Engineer: The target is UPF0122 protein MCORR_v1c00630 from Entomoplasmataceae: MMKNRVEKNIEISKLFDCYKNLLTDKQVEYFELYFAEDLSFQEIADEKSISKTAVHDAINKIINILKDLESKLKLSEKKEKINLLLNQYESDNSKINEILQKIKEIN

The starting nanobody is: QLQLVESGGGLVQAGGSMRLSCAASGSISDNVYGWHRQAPGKQRELVAAIKNEDIYYDDSVKGRFTISRDNTKNTVYLQMNSLKVEDTAVYYCARLDGVRGGKAYWGQGTQVTVSS

Backbone model:
């Protein structure tokens, strides 16, 4: 089944949150301009005074690095599995839920 | 309070080998550690990363560099073989802190110079 752009942006943004501090400052800026501020490739190209093709190539390189990092290190997958497990143990007991929330905040 | 200290850099001829060390002031288990490098006039780039048994390499170093760790010494290593002049850079150790969205902690770096 084909994913739309919104679903793809959510997935790649989860990877960015896990790995952004392993990227260069320039790569972080391009990612944020495109995925968070929703600038088009042409708008980024105008802002940076470079070609639209250079922006496209920069964005695609960032996506590929994030996917390759996740394929090897699986930080996003492990975080999601932990969150799903914590959600399964939600309780009417307020002390238990306080502990679960603290673990989610660390995760 | 986390401290990362790189060592092992220096001058080496092309084709040679060198081993870098990154000593951490605390346990390295279950944390992502990475080696980055910054060549003159270029941005810092990720070279390799390790979390427990899971390892990432940049394509430019695959087959030549090996990242490893020793948990008893709280040390991460980068074995660099078949060195090329383009590997010349300051090499930085980093820890990716997964607790709050991946904040990185950086060492001061060690210079690696590969001469032809």
């Amino acid at each position: 089944m084909m994913k739309n752009r919104v679903e793809k942006n959510i997935e790649i943004s989860k990877l960015f949150d896990c790995y952004k501090n392993l990227l260069t400052d320039k790569q972080v800026e391009y990612f944020e301009l495109y995925f968070a501020e929703d600038l088009s490739f042409q708008e980024i190209a105008d802002e940076k005074s470079i070609s639209k093709t250079a922006v496209h190539d920069a964005i695609n390189k960032i996506i590929n690095i994030l996917k390759d990092l996740e394929s090897k290190l699986k930080l996003s997958e492990k975080k999601e599995k932990i969150n799903l497990l914590l959600n399964q143990y939600e309780s009417d007991n307020s002390k238990i839920n306080e502990i679960l929330q603290k673990i989610k905040e660390i995760n | 309070q986390l401290q990362l200290v790189e060592s092992g850099g220096g001058l080496v001829q092309a084709g040679g080998s060198m081993r870098l060390s990154c000593a951490a002031s605390g346990s390295i288990s279950d944390n992502v550690y990475g080696w980055h490098r910054q060549a003159p006039g270029k941005q810092r780039e990720l070279v390799a990363a390790i979390k427990n048994e899971d390892i990432y390499y940049d394509d430019s170093v695959k087959g030549r560099f090996t990242i490893s760790r020793d948990n008893t010494k709280n040390t991460v290593y980068l074995q660099m073989n078949s060195l090329k002049v383009e590997d010349t850079a300051v090499y930085y150790c980093a820890r990716l802190d997964g607790v709050r969205g991946g904040k990185a902690y950086w060492g001061q770096g060690t210079q690696v110079t590969v001469s032809s």

Analyst: All the structures and binding effects here come from computation rather than measurement.

Engineer: Numbering sequentially along each chain, what does the nanobody swap Ala104 to Trp do? This CDR3 alanine rests against target Asn21.

Analyst: Predicted affinity falls, so the starting design remains the current lead. No reliable binding pose emerges; tryptophan may be too bulky here.

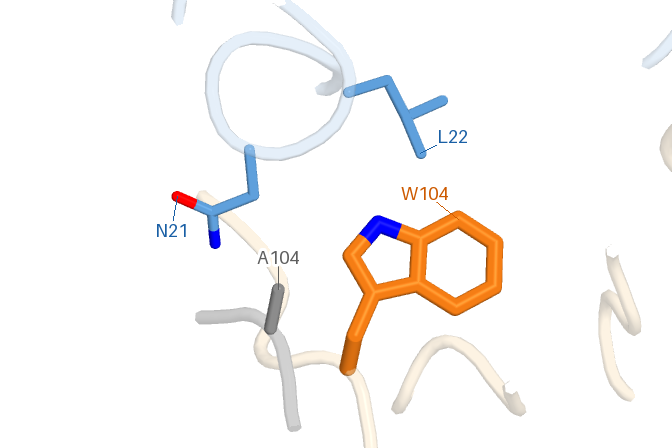
Ala104 to Trp near target Asn21 and Leu22, with the old side chain gray, the new one orange and target residues blue. Only one of the repeated predictions is pictured each time, with dashes for its possible hydrogen bonds; a bond that most other predictions lack is treated as absent in the text.

Engineer: What about Lys51 to Trp in CDR2? The lysine lies against target Leu75, near the like charge of Lys78.

Analyst: It is expected to hurt. The pose is uncertain, but any relief from charge repulsion may be outweighed by fitting a rigid ring.

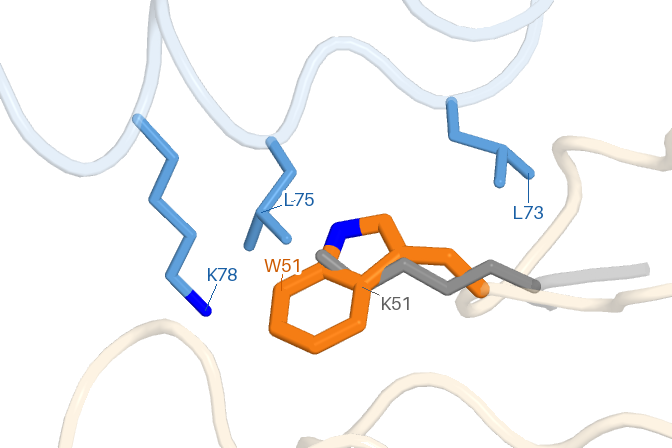
Lys51 to Trp near target Leu73, Leu75 and Lys78.

Engineer: And Asp54 to Gly? This CDR2 aspartate contacts target Leu73 and forms a salt bridge with Lys78.

Analyst: Predicted affinity rises sharply, making this design the current lead. Glycine only grazes target Lys72 and Leu73, so contacts don't explain the gain. Perhaps its small size or backbone freedom lets the loop settle better.

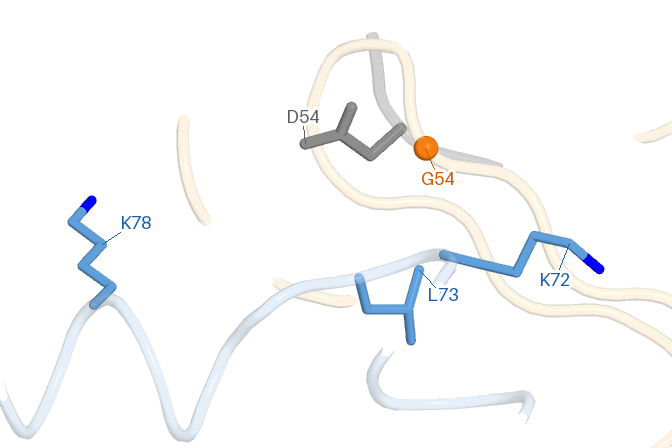
Asp54 to Gly near target Lys72, Leu73 and Lys78.

Engineer: How about Lys51 to Gln with Gly54 to Phe? The lysine meets target Leu75, while the glycine skims Lys72 and Leu73.

Analyst: The pair is computed to be strongly unfavorable, with no dependable pose. Phenylalanine might crowd the loop, though either swap could be responsible.

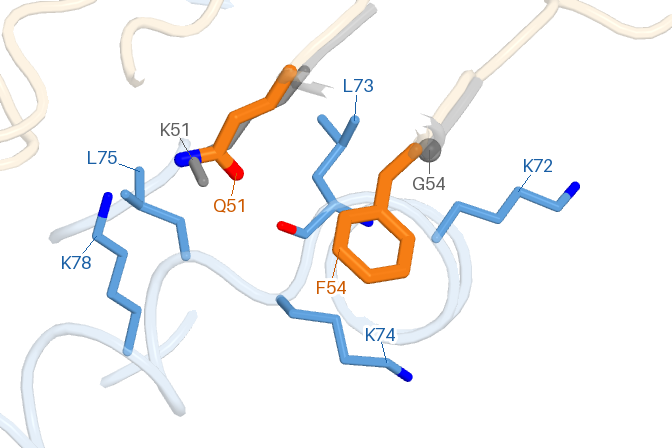
Lys51 to Gln and Gly54 to Phe near target Leu73, Leu75 and Lys78.

Engineer: Take Asn31 to Tyr and Tyr33 to Asn in CDR1, plus Lys103 to Ala in CDR3. The CDR1 residues lack steady contacts, and the lysine brushes target Asn21.

Analyst: Predicted affinity falls steeply. Contacts at those positions stay similar, but the nanobody shifts on the target. The old residues may help support the binding loops.

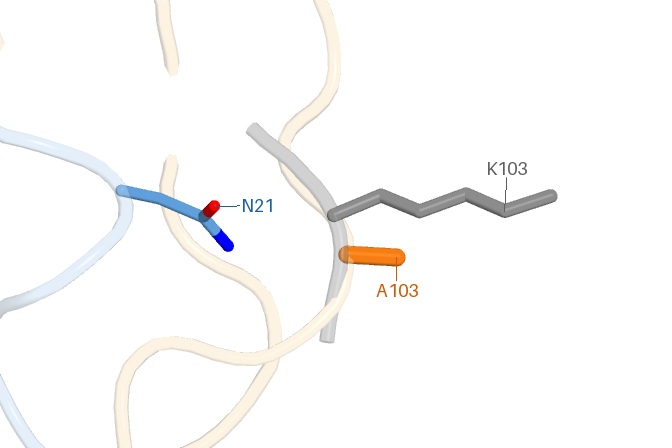
Lys103 to Ala near target Asn21.

Engineer: What of Asp30 to Leu in CDR1, with Lys51 to Gln and Tyr56 to Phe in CDR2? On the target, the aspartate grazes Lys78, the lysine meets Leu75, and the tyrosine lies against Asp68 and Leu69.

Analyst: They are expected to hurt considerably. Phenylalanine keeps the tyrosine's packing, but leucine finds no steady partner and glutamine only skims target Leu73, Leu75 and Lys78. Looser packing at 51, the lost negative charge or the missing hydroxyl could each contribute.

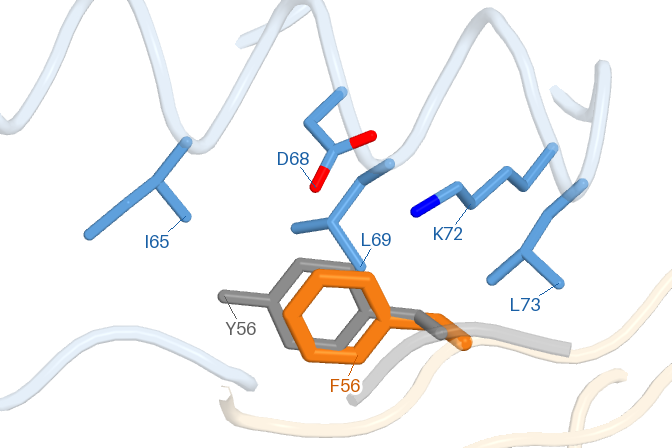
Tyr56 to Phe near target Asp68, Leu69 and Lys72.

Engineer: And Gly102 to Asn in CDR3, where the backbone hydrogen-bonds to target Asn21?

Analyst: Predicted affinity is essentially unchanged, and the current lead stays. The bond persists, as it needs no particular side chain.

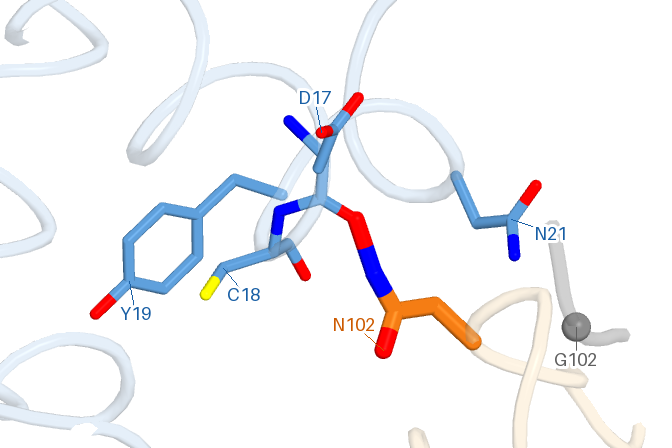
Gly102 to Asn near target Asp17, Cys18 and Asn21.

Engineer: What happens with Ile55 to Gln? This CDR2 residue lightly touches target Lys72 and Leu73.

Analyst: It is computed to be about neutral and isn't kept. Glutamine makes the same faint contacts, suggesting this side chain contributes little.

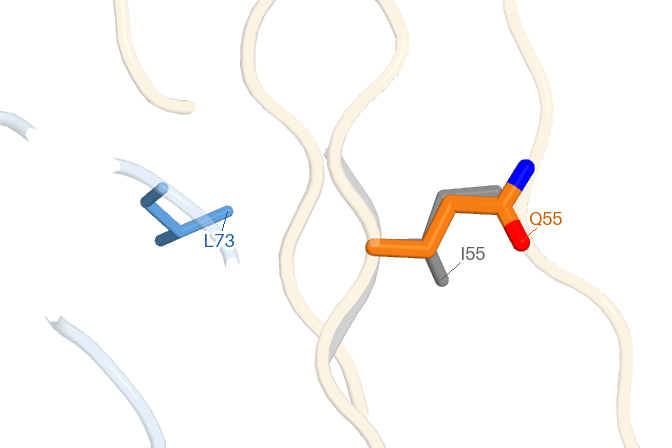
Ile55 to Gln near target Leu73.

Engineer: How about Tyr56 to Met, where the ring sits against target Asp68 and Leu69?

Analyst: Predicted affinity falls a long way, and the nanobody has no clear placement. A flexible chain probably cannot replace the broad, flat surface of the ring.

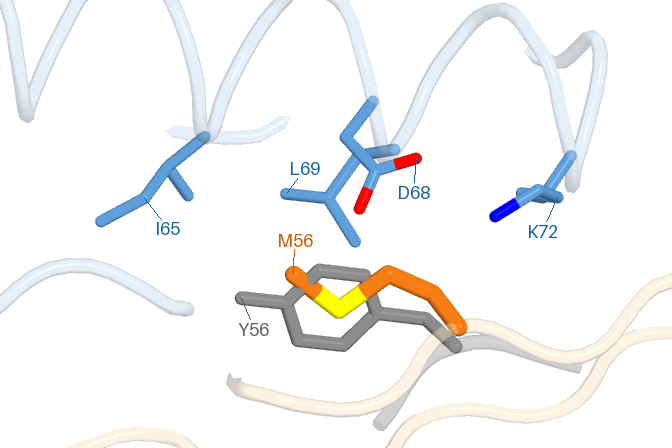
Tyr56 to Met near target Ile65, Asp68, Leu69 and Lys72.

Engineer: Consider Gly54 to Arg, Gly102 to Pro and Ala104 to Ser. The first glycine skims target Lys72 and Leu73; the second bonds to target Asn21, which the alanine brushes.

Analyst: This design is computed to be highly unfavorable. Without a trustworthy pose the cause is unclear, although replacing both glycines could restrict the loops, and proline has no backbone hydrogen to donate.

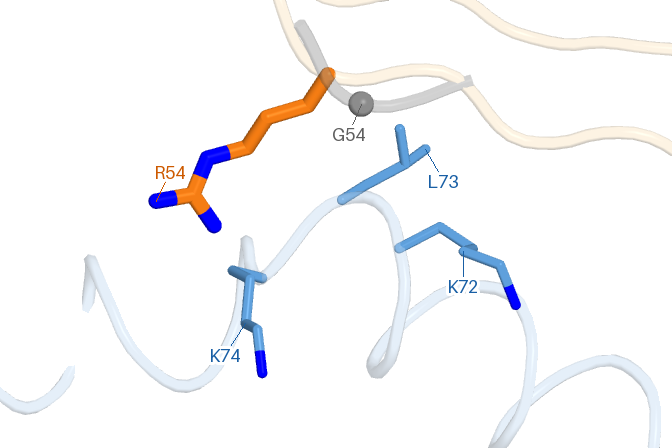
Gly54 to Arg near target Lys72, Leu73 and Lys74.

Engineer: What about Lys51 to Trp, Gly54 to Ser and Ile55 to Trp? The lysine contacts target Leu75, and the others graze Lys72 and Leu73.

Analyst: Together they are expected to hurt badly, and no convincing pose appears. Trp51 was already unfavorable alone, so it plausibly contributes.

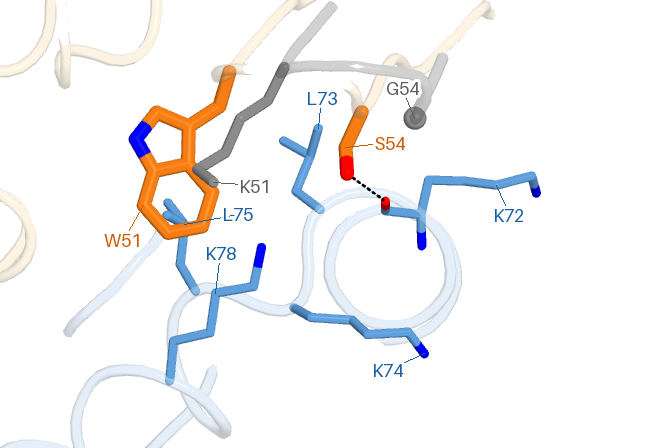
Lys51 to Trp and Gly54 to Ser near target Leu73, Leu75 and Lys78.

Engineer: And Gly98 to Val with Gly102 to Asn, both in CDR3? Gly98 brushes target Ile106 and Asn107, while Gly102 bonds to target Asn21.

Analyst: Predicted affinity rises, and both swaps join Gly54 in the current lead. Valine lightly touches target Leu75 and Ile106; asparagine keeps the backbone bond and adds a hydrogen bond to the backbone of target Cys18. Since Asn102 alone was neutral, the nonpolar valine probably matters, by itself or in partnership.

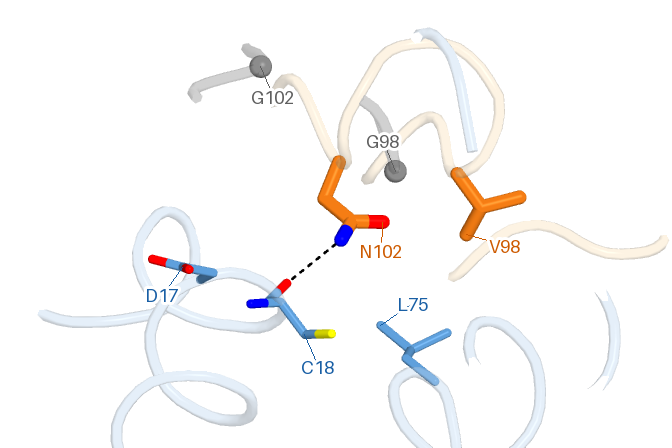
Gly98 to Val and Gly102 to Asn near target Asp17, Cys18 and Leu75, with the old binder laid onto the new pose.

Engineer: What do Leu96 to Val and Lys103 to Gln do? The CDR3 leucine rests on target Leu22, and the lysine skims Asn21.

Analyst: They are computed to be unfavorable. Valine still meets target Leu22, while glutamine has no steady contact. Nanobody Val98 and Ala104 gain packing, and the bond from Asn102 moves from target Cys18 to Asp17. The shorter valine may fill its space less well, but the contacts give no clear explanation.

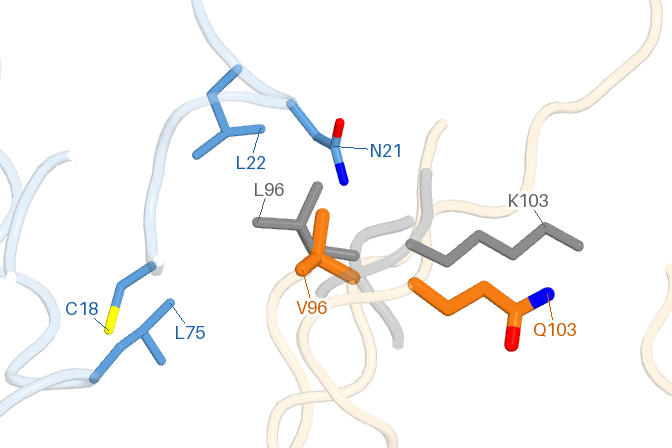
Leu96 to Val and Lys103 to Gln near target Asn21 and Leu22.

Engineer: How about Gly54 to Arg with Val99 to Ile in CDR3? The glycine grazes target Lys72 and Leu73, and the valine grazes Ile106.

Analyst: Predicted affinity falls sharply. Isoleucine changes little locally, arginine presses against target Leu73 and Lys74, and nanobody Gln43 loses its hydrogen bond to the backbone of target Lys26. A large positive group may be awkward among the target's lysines, though the swaps aren't separated.

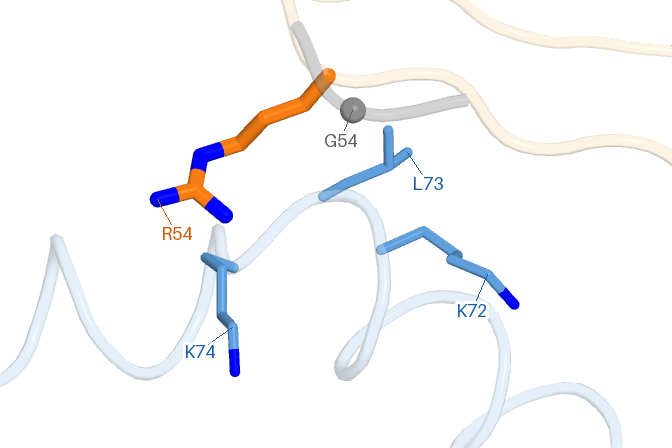
Gly54 to Arg near target Lys72, Leu73 and Lys74.

Engineer: Take Lys51 to Arg, Gly54 to Arg and Tyr57 to Trp, all in CDR2. On the target, the lysine meets Leu75, the glycine skims Lys72 and Leu73, and the tyrosine brushes Asp68.

Analyst: The combination is expected to hurt. Arg51 hydrogen-bonds to the backbone of target Leu73 and Lys74, and Arg54 packs against both, but Trp57 has no steady partner. Despite added packing elsewhere, nanobody Val32 loses target Leu75 and Gln43 loses its bond to target Lys26. Those losses and the extra positive charge may outweigh the gains.

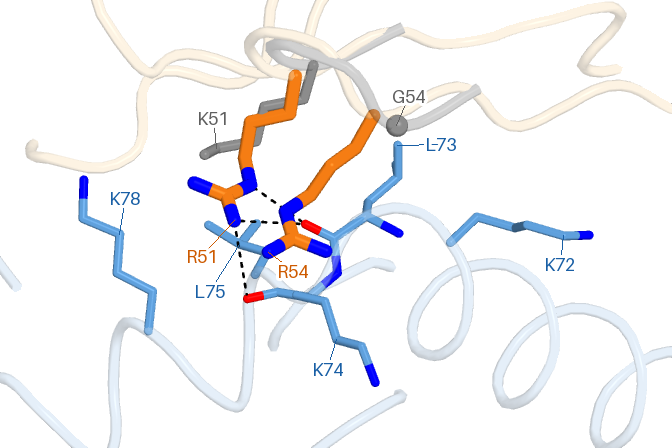
Lys51 to Arg and Gly54 to Arg near target Leu73, Lys74 and Lys78.

Engineer: And Lys103 to Gln with Ala104 to Gln? Both old residues just reach target Asn21.

Analyst: Predicted affinity holds about level, so the current lead stands. Gln104 packs against target Asn21, Gln103 grazes it, and Asn102 again trades target Cys18 for Asp17. Gln103 seems tolerated, which points toward Val96 as the earlier liability.

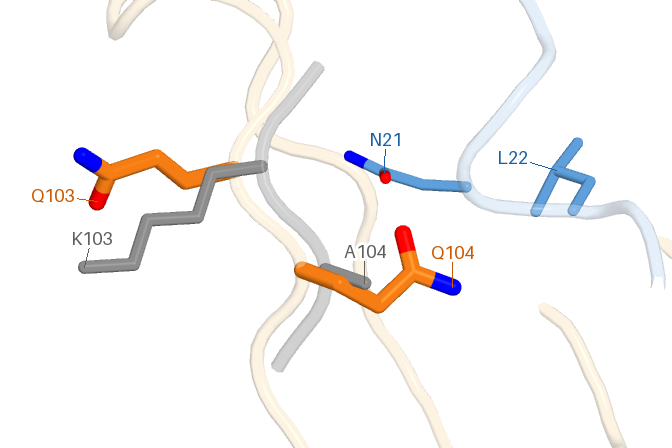
Lys103 to Gln and Ala104 to Gln near target Asn21 and Leu22.

Engineer: What of Ala49 to Val in CDR2 with Val99 to Leu? They lightly touch target Leu73 and Ile106, respectively.

Analyst: The pair is computed to be unfavorable. Val49 packs among target Leu22, Leu69 and Leu73, while Leu99 stays peripheral. The added contacts don't explain the loss, unless valine crowds a tight space.

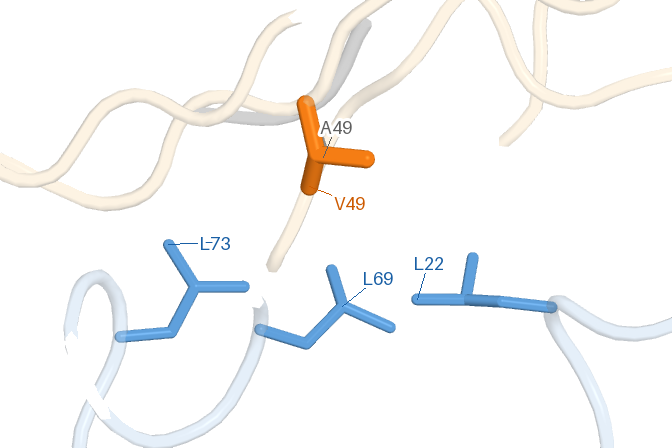
Ala49 to Val near target Leu22, Leu69 and Leu73.

Engineer: How about Val99 to Trp, Asn102 to Tyr and Ala104 to Met? On the target, the valine skims Ile106, the asparagine bonds to Cys18 and Asn21, and the alanine brushes Asn21.

Analyst: These swaps are expected to help, and the design becomes the current lead. Tryptophan reaches target Ile82. Tyrosine gives up the bond to target Cys18 but lies against it and Leu75, keeping the backbone bond to Asn21. Methionine covers target Asn21 and Leu22, and nanobody Val98 settles onto target Leu75. Broader nonpolar packing is the likely reason, though no single swap can be credited.

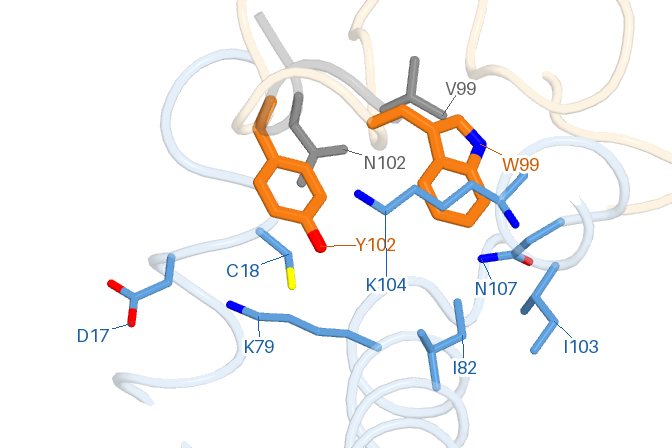
Asn102 to Tyr and Val99 to Trp near target Cys18, Lys79 and Ile82.

Engineer: Which design is best overall?

Analyst: That one, with predicted affinity far above the start. It carries Asp54 to Gly, Gly98 to Val, Val99 to Trp, Gly102 to Tyr and Ala104 to Met.

Its sequence is: QLQLVESGGGLVQAGGSMRLSCAASGSISDNVYGWHRQAPGKQRELVAAIKNEGIYYDDSVKGRFTISRDNTKNTVYLQMNSLKVEDTAVYYCARLDVWRGYKMYWGQGTQVTVSS

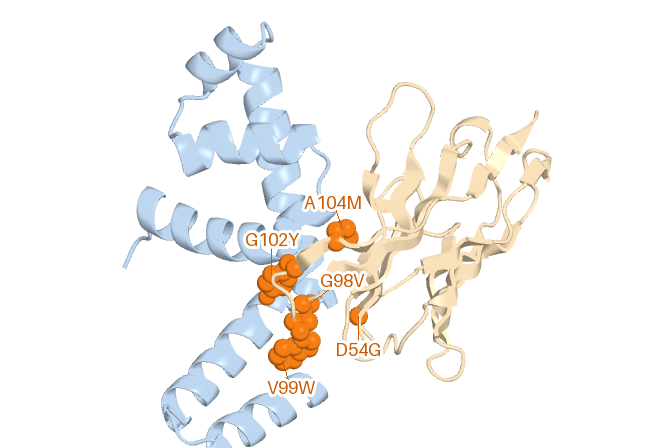
The whole final complex, with the target pale blue, the binder pale orange and side chains that differ from the start as orange spheres.

Engineer: What does this target want from a binder?

Analyst: The predictions favor nonpolar cover for its leucines. Nanobody His36, Leu46, Leu96 and Met104 surround target Leu22, while nanobody Val32, Lys51, Val98 and Tyr102 meet target Leu75. They also favor aromatic rings at 56, against target Asp68, Leu69 and Lys72, and at 99, against target Ile82. Hydrogen bonds link framework Gln43 to target Thr24 and Lys26, and the backbone at 102 to target Asn21.

The clearest predicted gain comes from glycine at 54, even at the cost of a salt bridge. The predictions argue against tryptophan at 51 or 104 and methionine at 56. Less certainly, since those swaps came in groups, they discourage shortening Leu96, enlarging Ala49 and putting a bulky or positive side chain at 54.